# Editing an antibody Fv against Shufflon protein B

Our target was Shufflon protein B from Enterobacteriaceae: MATAQATGWRFPGATATCPTGKRVTGGGGICTSRTGYIWLTRSFPSANNSWSAACDTTEDQNGSITVYAICQ

Our starting Fv, with heavy (HC) and light (LC) chains each numbered sequentially, was: VH: EVQLVQSGAEVKKPGSSVKVSCKASGGSFSRLSSSWVRQAPGQGLEWMGVIYFFTGITNYAQKFQGRVTITADESTSTAYMELSSLRSEDTAVYYCARRGRVPGTRRYAWYWGQGTLVTVSS VL: NFMLTQPHSVSESPGKTVTISCTRSSGSFGGKSVQWYQQRPGSAPTTVIYDGSKRLSGVPDRFSGSIDSSSNSASLTISGLKTEDEADYYCQSFDSDLDAYVFGGGTKLTVL

Here is the predicted structure of the unmutated complex.
């Protein structure tokens, strides 16, 4: 399993990339913020070996995302 | 569109407290943050603090820490700001501002109440 | 934490264009991190620009907002100035280290 993390203003996003020679077979993400008013808006395979995801919040705050790619 | 109506003007003596209300009405009302901003005569805008309705978390500007309390009543869609230990320099117009959805979009912006004049005089 | 600096006043003739600056003292503006408010004499502020460049409903398209990361400043530009544009204008941003909103000092626009 590969992971990637990002913090960003209101719309954090990240891409998790599988090790060389492996393909992505699934993925997901988790969004967090100080207010809890944040949610996952995109979650998708962005390449044969990568999973991308992003968050959104309606409040003025930073948010954090952790993206997971399941690799085979 | 969100409309905000604040309580009426008040005259207070030094050392007392004031509690200003701000009721949201009209359109679709969401549980988004409410801020309080004041403006002394001839001066600029000064942020006092915020309440996040979803969690009940508050945060106050350092200048007002210990003197300001911001609360909300979800059932009446009303936010309150209480300022204690009033001094003459607290004479100002007090505004509430609420994050609200911009009609026809999925974006959010501040909407402002009409303001409440608080005069602190001996 | 940071401060936002605006010119104290600007003036220009009807029909002309004016730009009001808002400079951040430290750190950098994010692309959607600035709001602009208009306050006419005797009235509450109203939102003109949010998310850096978006106009609130009912705001004329002669109002525009932008952010210049190289100078770490935001701008409110008003073209085709009208006498009803005479007001105080405030920029605002959010300090994520303090979880606090920050206002600029305000700019008085006079339309002569």
């Amino acid at each position: 399993m590969a992971t990637a993390q990002a913090t960003g203003w209101r719309f954090p996003g990240a891409t998790a990339t599988c090790p060389t020679g492996k393909r992505v077979t699934g993925g997901g993400g988790i969004c967090t913020s100080r207010t809890g008013y944040i949610w996952l808006t995109r979650s998708f395979p962005s390449a044969n070996n990568s999973w991308s995801a992003a968050c959104d919040t309606t409040e003025d705050q930073n948010g954090s995302i952790t993206v997971y790619a399941i690799c085979q | 569109e969100v409309q905000l109506v604040q309580s009426g003007a008040e005259v207070k003596k030094p050392g007392s407290s004031v509690k200003v209300s701000c009721k949201a009405s009209g359109g679709s009302f969401s549980r988004l943050s409410s801020s309080w901003v004041r403006q002394a005569p001839g001066q600029g805008l000064e942020w006092m603090g915020v309440i996040y309705f979803f969690t009940g978390i508050t945060n106050y500007a350092q200048k007002f820490q210990g003197r300001v309390t911001i609360t909300a009543d979800e059932s009446t869609s009303t936010a309150y700001m209480e300022l204690s230990s009033l001094r003459s320099e607290d004479t100002a117009v007090y505004y509430c501002a609420r994050r609200g959805r911009v009609p026809g979009t999925r974006r959010y912006a501040w909407y402002w109440g009409q303001g409440t004049l608080v005069t602190v005089s001996s | 934490n940071f401060m936002l600096t605006q010119p104290h006043s600007v003036s220009e003739s009807p029909g002309k264009t004016v730009t009001i600056s808002c400079t951040r003292s430290s750190g950098s503006f994010g692309g959607k991190s600035v709001q602009w408010y208009q306050q006419r004499p005797g009235s509450a502020p109203t939102t003109v620009i949010y998310d850096g460049s978006k106009r609130l409903s009912g705001v004329p398209d002669r109002f525009s907002g932008s952010i210049d990361s190289s100078s770490n400043s935001a701008s409110l530009t008003i073209s085709g100035l009208k006498t009803e544009d005479e007001a105080d204008y405030y920029c605002q941003s959010f300090d994520s280290d303090l979880d606090a909103y920050v206002f600029g000092g305000g700019t008085k626009l006079t339309v002569l």

Every structure and binding outcome here was predicted by computer rather than measured.

## Step 1: HC R99H and LC S96G

We began with HC R99H in CDR-H3 and LC S96G in CDR-L3. The pair compromised predicted affinity relative to the starting design, our first reference.

HC Arg99 had formed a salt bridge with target Asp60, hydrogen-bonded to the Thr58 backbone and leaned on Glu59. LC Ser96 had only grazed target Trp9 and Asn62. The variant could not be placed reliably, but a shorter, mostly neutral histidine would plausibly serve that acidic patch less well.

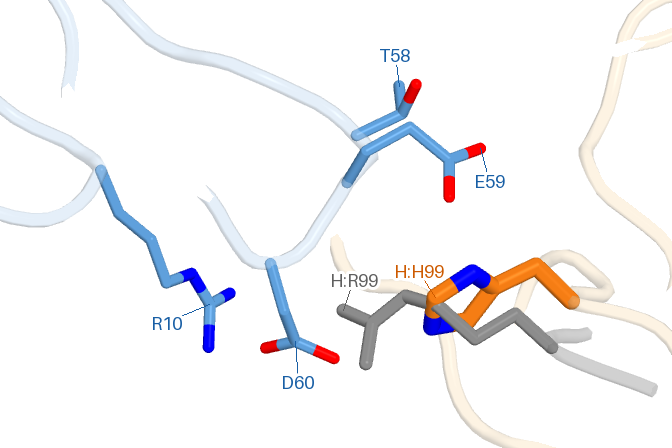
HC R99H is shown with target Arg10, Thr58, Glu59 and Asp60, with the old side chain gray, the new one orange and target residues blue. Only one of the repeated predictions is pictured each time, with dashes for its possible hydrogen bonds; the discussion ignores those that don't recur across predictions.

## Step 2: HC F54Q and LC F94H

The variant carrying HC F54Q in CDR-H2 and LC F94H in CDR-L3 was predicted to bind worse, so the reference stayed.

HC Phe54 had rested against target Tyr37, and LC Phe94 against target Trp9 and Asp60. No dependable structure emerged for the variant. Making both side chains more polar may have weakened contact with the target's aromatic rings, though we could not apportion the loss.

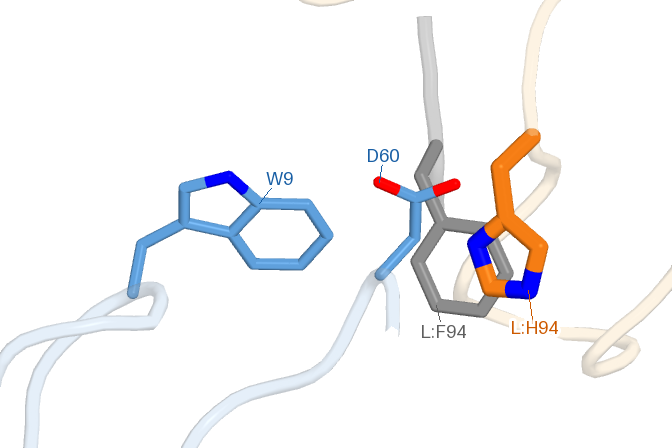
LC F94H is shown beside target Trp9 and Asp60.

## Step 3: HC L32N

Against the reference, HC L32N in CDR-H1 was predicted to make a better binder, and it was carried forward.

Leucine had merely brushed target Tyr37, Thr58 and Glu59. Asparagine settled against Tyr37 and Glu59 and hydrogen-bonded to Glu59 and to both the backbone and side chain of Thr58. Target Tyr37 also gained contact with HC Tyr52 and hydrogen bonds to the backbones of HC Arg31 and Phe53. An amide apparently suited this polar loop better than a similarly sized hydrocarbon.

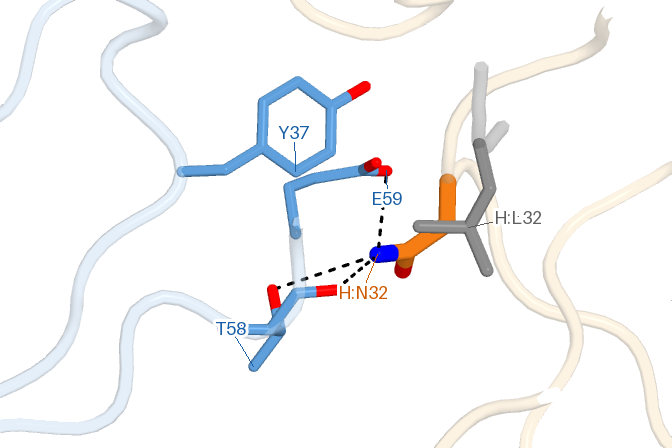
HC L32N is shown among target Tyr37, Thr58 and Glu59.

## Step 4: HC F53P

With HC F53P in CDR-H2, predicted affinity increased, and this variant became the reference.

Proline, which lacks a backbone NH, lost the backbone hydrogen bond from HC Phe53 to target Tyr37 and scarcely met that residue. Look at the neighbors, though. HC Thr55 gained contact with target Gly36 and Tyr37, and HC Ser30 replaced HC Arg31 as a backbone partner for Tyr37, while HC Asn32 lost some close contact. Proline's rigidity may have favored a better-fitting loop shape.

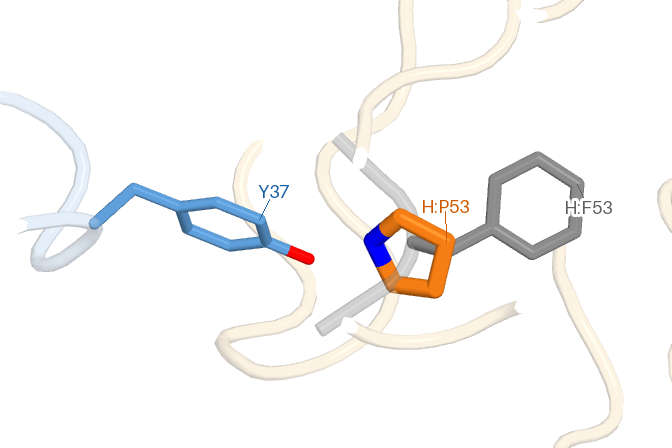
HC F53P is shown next to target Tyr37.

## Step 5: HC S30T and HC R99T

So here was the deal with HC S30T in CDR-H1 plus HC R99T: predicted binding was far worse, and neither edit was kept.

HC Thr30 preserved the backbone hydrogen bond to target Tyr37. HC Thr99 hydrogen-bonded to target Glu59, but lost arginine's bond to the Thr58 backbone and its salt bridges, which by now reached both Glu59 and Asp60. That lost charge pairing probably outweighed gains elsewhere, including a salt bridge between LC Asp51 and target Arg10.

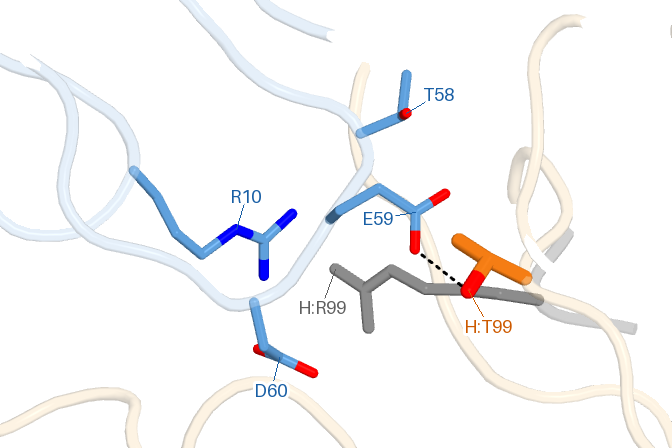
HC R99T is shown with target Arg10, Thr58, Glu59 and Asp60.

## Step 6: HC S33F

The HC S33F edit in CDR-H1 severely compromised predicted affinity, and the reference held.

HC Ser33 had hydrogen-bonded to target Glu59 through both its backbone and its hydroxyl. The variant's position on the target was uncertain, so we could only reason from chemistry: phenylalanine removed the hydroxyl and probably put too much bulk beside the glutamate.

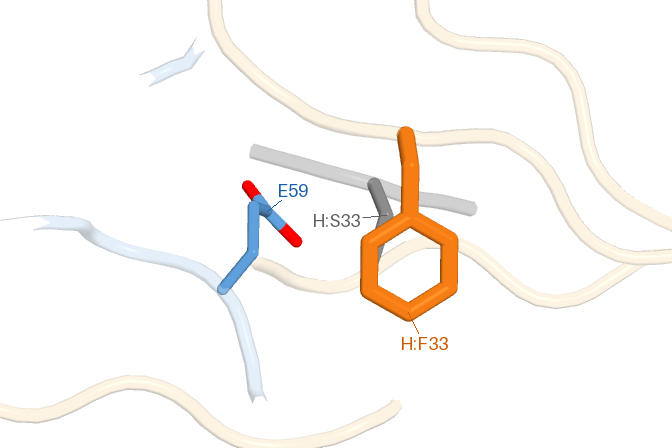
HC S33F is shown beside target Glu59.

## Step 7: HC S30T and LC D99E

The variant combining HC S30T with LC D99E in CDR-L3 was expected to bind about equally well, and was not adopted.

HC Thr30 again kept the backbone bond to target Tyr37, and LC Glu99 retained aspartate's contact and salt bridge with target Arg34. Both conservative edits seemed tolerated, which pointed to HC R99T as the likelier cause of the loss in step 5.

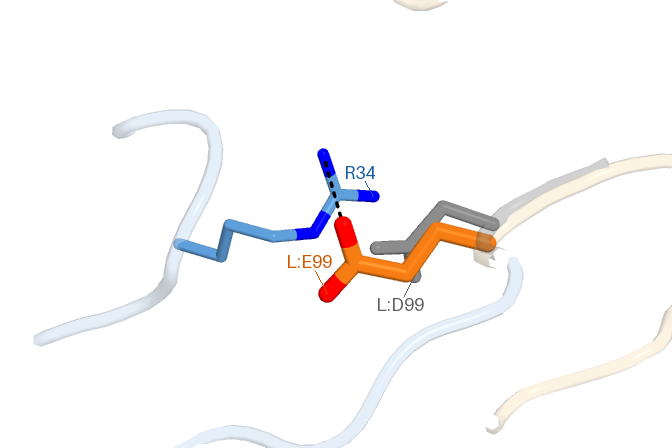
LC D99E is shown next to target Arg34.

## Step 8: HC I57D

Compared with the reference, HC I57D in CDR-H2 was predicted to leave a much poorer binder, and was dropped.

Isoleucine had lain against target Thr35, which aspartate hardly reached. HC Thr55 also lost its hydrogen bond to the target's Thr35 backbone and its contact with Gly36, and HC Tyr108 parted from target Arg10. A short, charged side chain apparently could not replace this nonpolar support.

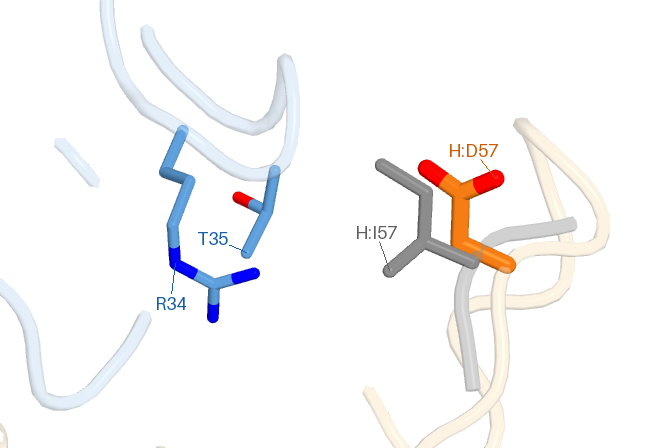
HC I57D is shown with target Arg34 and Thr35.

## Step 9: HC S33V and HC R99N

With HC S33V and HC R99N together, computed affinity decreased sharply, leaving the reference in place.

HC Val33 pressed against target Tyr37 and Glu59 but made neither of serine's hydrogen bonds. HC Asn99 hydrogen-bonded to target Glu59 and the Thr58 backbone, yet could form no salt bridges. HC Asn32 lost its bond to Glu59 too. Either edit could have hurt, since both took polar interactions away from the target's acidic loop.

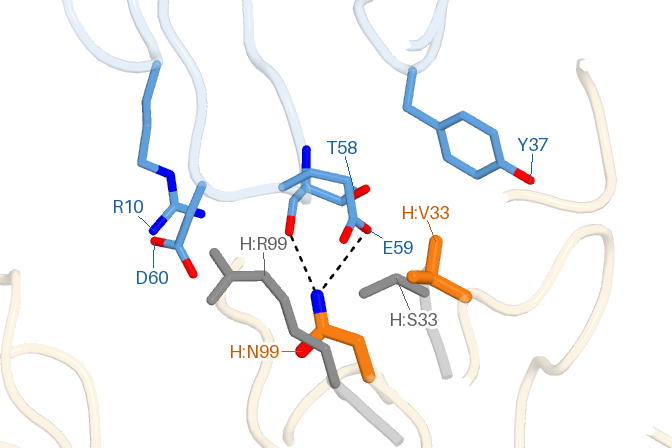
HC R99N and HC S33V are shown with target Arg10, Tyr37, Thr58, Glu59 and Asp60.

## Step 10: HC Y52F and HC F54I

Here was the story with HC Y52F and HC F54I, both in CDR-H2: the variant was predicted to bind better, and it became the reference.

HC Phe52 touched target Thr35, Tyr37 and Glu59, just as tyrosine had. HC Ile54 kept both the contact and the backbone hydrogen bond with target Tyr37. The contacts therefore did not explain the gain. Shedding a hydroxyl or trimming a ring may have eased the fit, but neither edit could be credited alone.

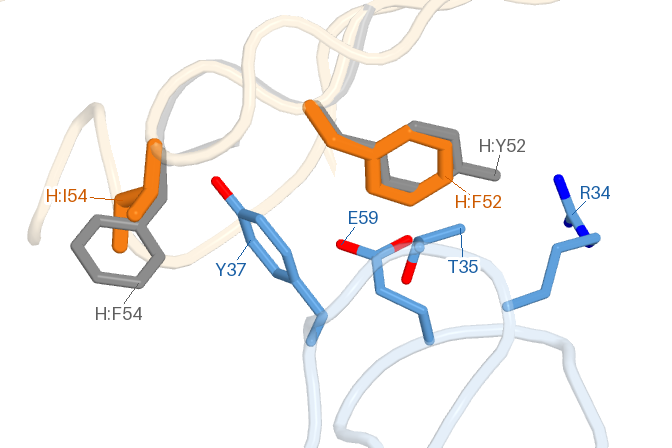
HC Y52F and HC F54I are shown with target Arg34, Thr35, Tyr37 and Glu59.

## Step 11: HC S30N and HC F52W

The HC S30N and HC F52W edits together lowered predicted affinity and were set aside.

HC Asn30 maintained the backbone bond to target Tyr37. HC Trp52 kept phenylalanine's partners and added a hydrogen bond to target Glu59, while the HC Arg31 backbone gained one to target Thr58. Nothing in those contacts accounted for the decline. The larger ring may have fitted awkwardly, although its effect was not isolated.

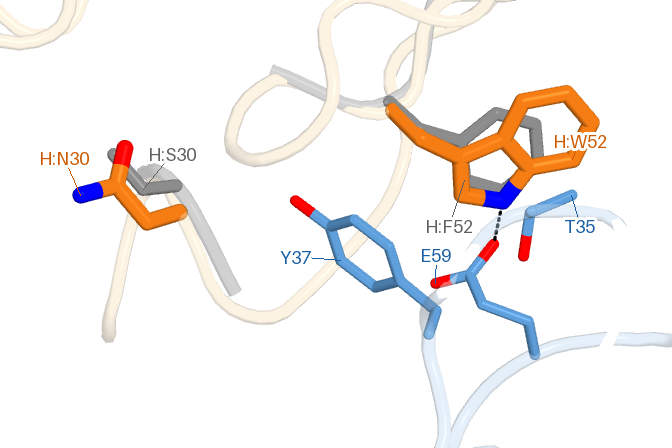
HC F52W and HC S30N are shown with target Thr35, Tyr37 and Glu59.

## Step 12: HC F52W and HC R99D

The variant with HC F52W and HC R99D was modelled as binding far worse, so the reference stood.

No trustworthy arrangement of the complex was found. Aspartate put a negative charge where HC Arg99 had paired with target Glu59 and Asp60, making repulsion a reasonable suspicion. Tryptophan, replacing HC Phe52 beside that same Glu59, may have added to the trouble.

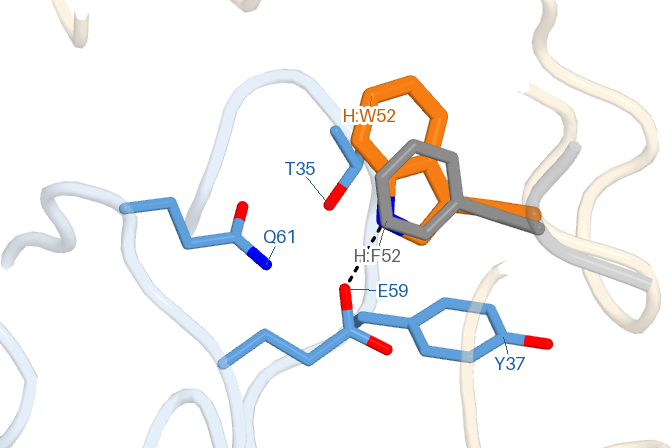
HC F52W is shown among target Thr35, Tyr37, Glu59 and Gln61.

## Step 13: HC S33R and LC S96I

Against the reference, HC S33R with LC S96I was predicted to give a far poorer binder, and neither edit was retained.

HC Ser33 had hydrogen-bonded to target Glu59, and LC Ser96 by now sat against target Trp9. The new contacts could not be established. You might expect arginine to suit a glutamate, but both edits added considerable bulk, and crowding at either site could have overwhelmed any attraction.

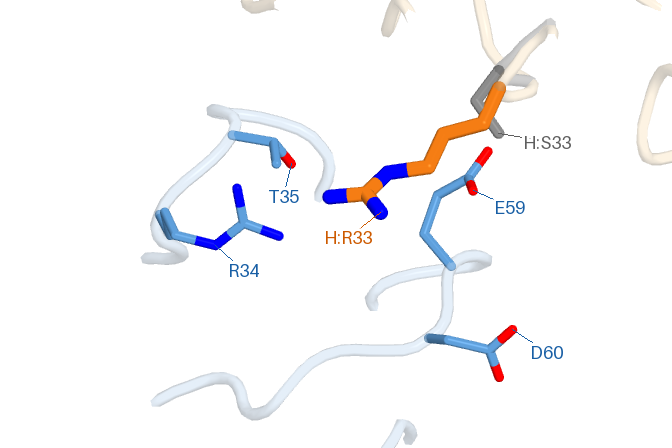
HC S33R, laid onto the earlier design's pose, is shown with target Arg34, Thr35, Glu59 and Asp60.

## Step 14: HC I57L

The HC I57L variant's predicted affinity decreased, and isoleucine stayed.

Leucine still met target Thr35. However, HC Thr55 lost contact with target Tyr37, and target Arg10 lost its contact with HC Tyr108 and its hydrogen bond to the HC Arg106 backbone. The penalty was milder than with aspartate, suggesting that nonpolar character helped here and that isoleucine's particular branching mattered as well.

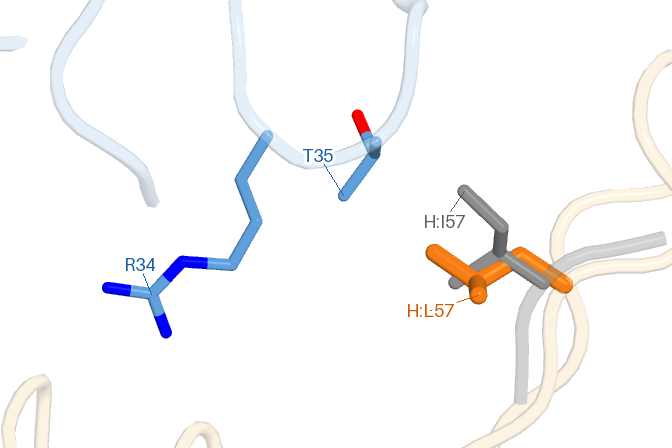
HC I57L is shown beside target Arg34 and Thr35.

## Step 15: HC P53F

So here was the deal with HC P53F, which restored the starting residue: predicted binding was far worse, and proline remained.

Phenylalanine recovered its backbone hydrogen bond to target Tyr37, but HC Ser30 lost its own, and HC Tyr108 lost contact with target Arg10. This mirrored step 4, supporting the idea that proline helped by arranging the surrounding loops.

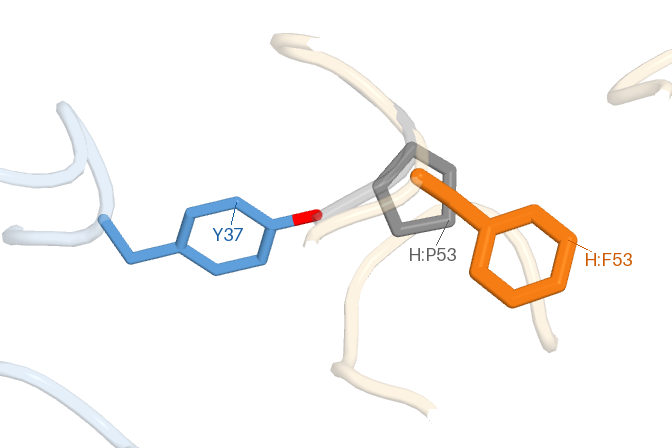
HC P53F is shown next to target Tyr37.

## Step 16: LC K54Y

The LC K54Y edit in CDR-L2 left predicted affinity about the same, and the reference was unchanged.

Neither lysine nor tyrosine engaged the target consistently. HC Thr55 lost contact with target Tyr37, at no evident cost. This LC position probably lay too far from the interface for its charge or shape to matter much.

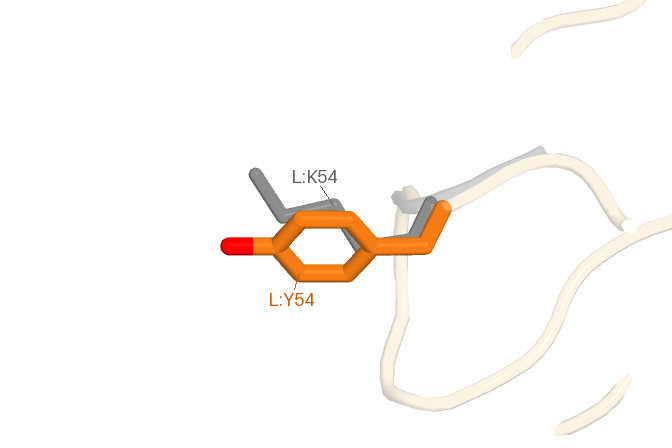
LC K54Y is shown, with no target residue close enough to be drawn.

## Step 17: HC I57A and HC Y108M

The variant pairing HC I57A with HC Y108M in CDR-H3 was expected to bind far worse, and was discarded.

HC Ala57 no longer reached target Thr35. HC Met108 kept tyrosine's contact with target Thr58 but lost Arg10. HC Asn32 and Thr55 also lost hydrogen bonds, although HC Arg31 gained contacts with target Trp39 and Thr58. Removing side-chain surface at separate sites plausibly loosened the whole fit, with each edit's share unknown.

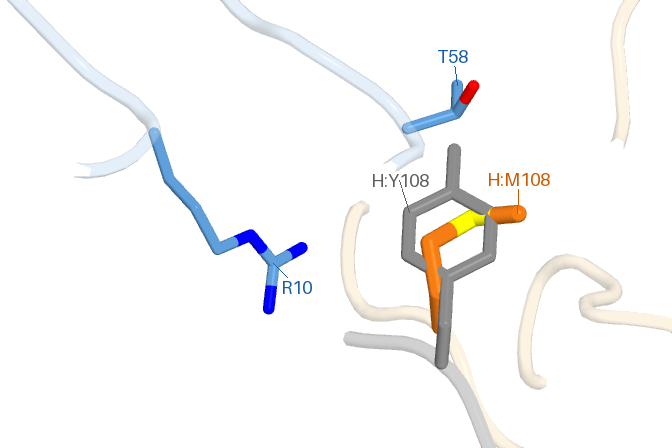
HC Y108M is shown with target Arg10 and Thr58.

## Step 18: HC F52H

Relative to the reference, HC F52H was predicted to leave a much poorer binder, so phenylalanine stayed.

Histidine touched the same target residues, Thr35, Tyr37 and Glu59, and only the HC Arg106 backbone bond to target Arg10 disappeared. That hardly explained so large a drop. Perhaps the smaller, more polar ring was costlier to bury and filled the space less well.

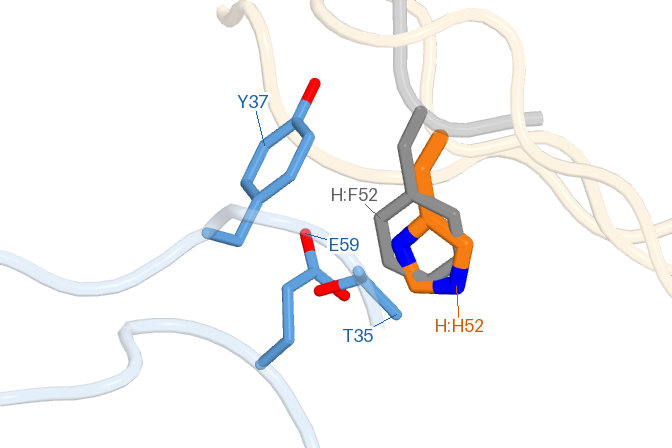
HC F52H is shown among target Thr35, Tyr37 and Glu59.

## What this target wanted from a binder

The best design came from step 10 and carried HC L32N, Y52F, F53P and F54I: VH: EVQLVQSGAEVKKPGSSVKVSCKASGGSFSRNSSSWVRQAPGQGLEWMGVIFPITGITNYAQKFQGRVTITADESTSTAYMELSSLRSEDTAVYYCARRGRVPGTRRYAWYWGQGTLVTVSS VL: NFMLTQPHSVSESPGKTVTISCTRSSGSFGGKSVQWYQQRPGSAPTTVIYDGSKRLSGVPDRFSGSIDSSSNSASLTISGLKTEDEADYYCQSFDSDLDAYVFGGGTKLTVL

It was predicted to bind far better than the start, with moderate confidence in the modelled interface.

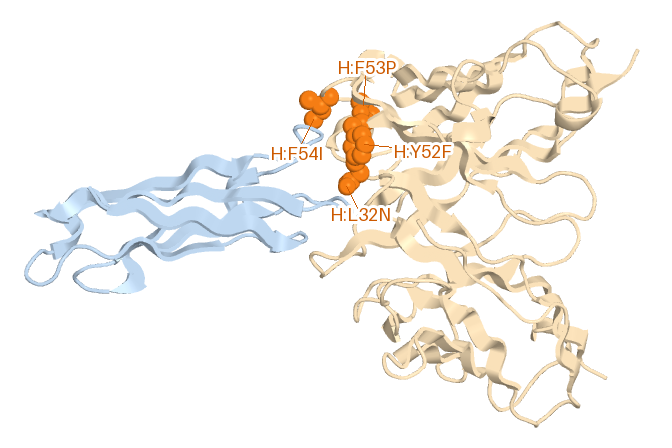
The whole final complex is shown with the target pale blue, the binder pale orange and side chains that differ from the start as orange spheres.

So what did the predictions favor? At the target's Thr58, Glu59 and Asp60 loop, they favored polar partners: an amide at HC 32, a small hydroxyl-bearing serine at HC 33 and a positive arginine at HC 99, despite the like charge of nearby target Arg10. Every variant replacing that arginine fared worse, although each carried a second edit.

Along target Thr35 to Tyr37, they favored a closely fitted, largely nonpolar CDR-H2, with HC Phe52, Pro53, Ile54 and Ile57 surrounding the hydrogen-bonding Thr55. The evidence for HC Ile54 came only from a paired edit. Elsewhere, the best design kept aromatic HC Tyr108 against target Arg10 and Thr58, LC Phe94 against target Trp9, and LC Tyr101 bonded to target Asp60. Either acidic residue at LC 99 seemed to suit target Arg34.

The predictions argued against bulk at HC 33, neutral or acidic replacements at HC 99, histidine and possibly tryptophan at HC 52, phenylalanine at HC 53, and shortening or reshaping HC Ile57.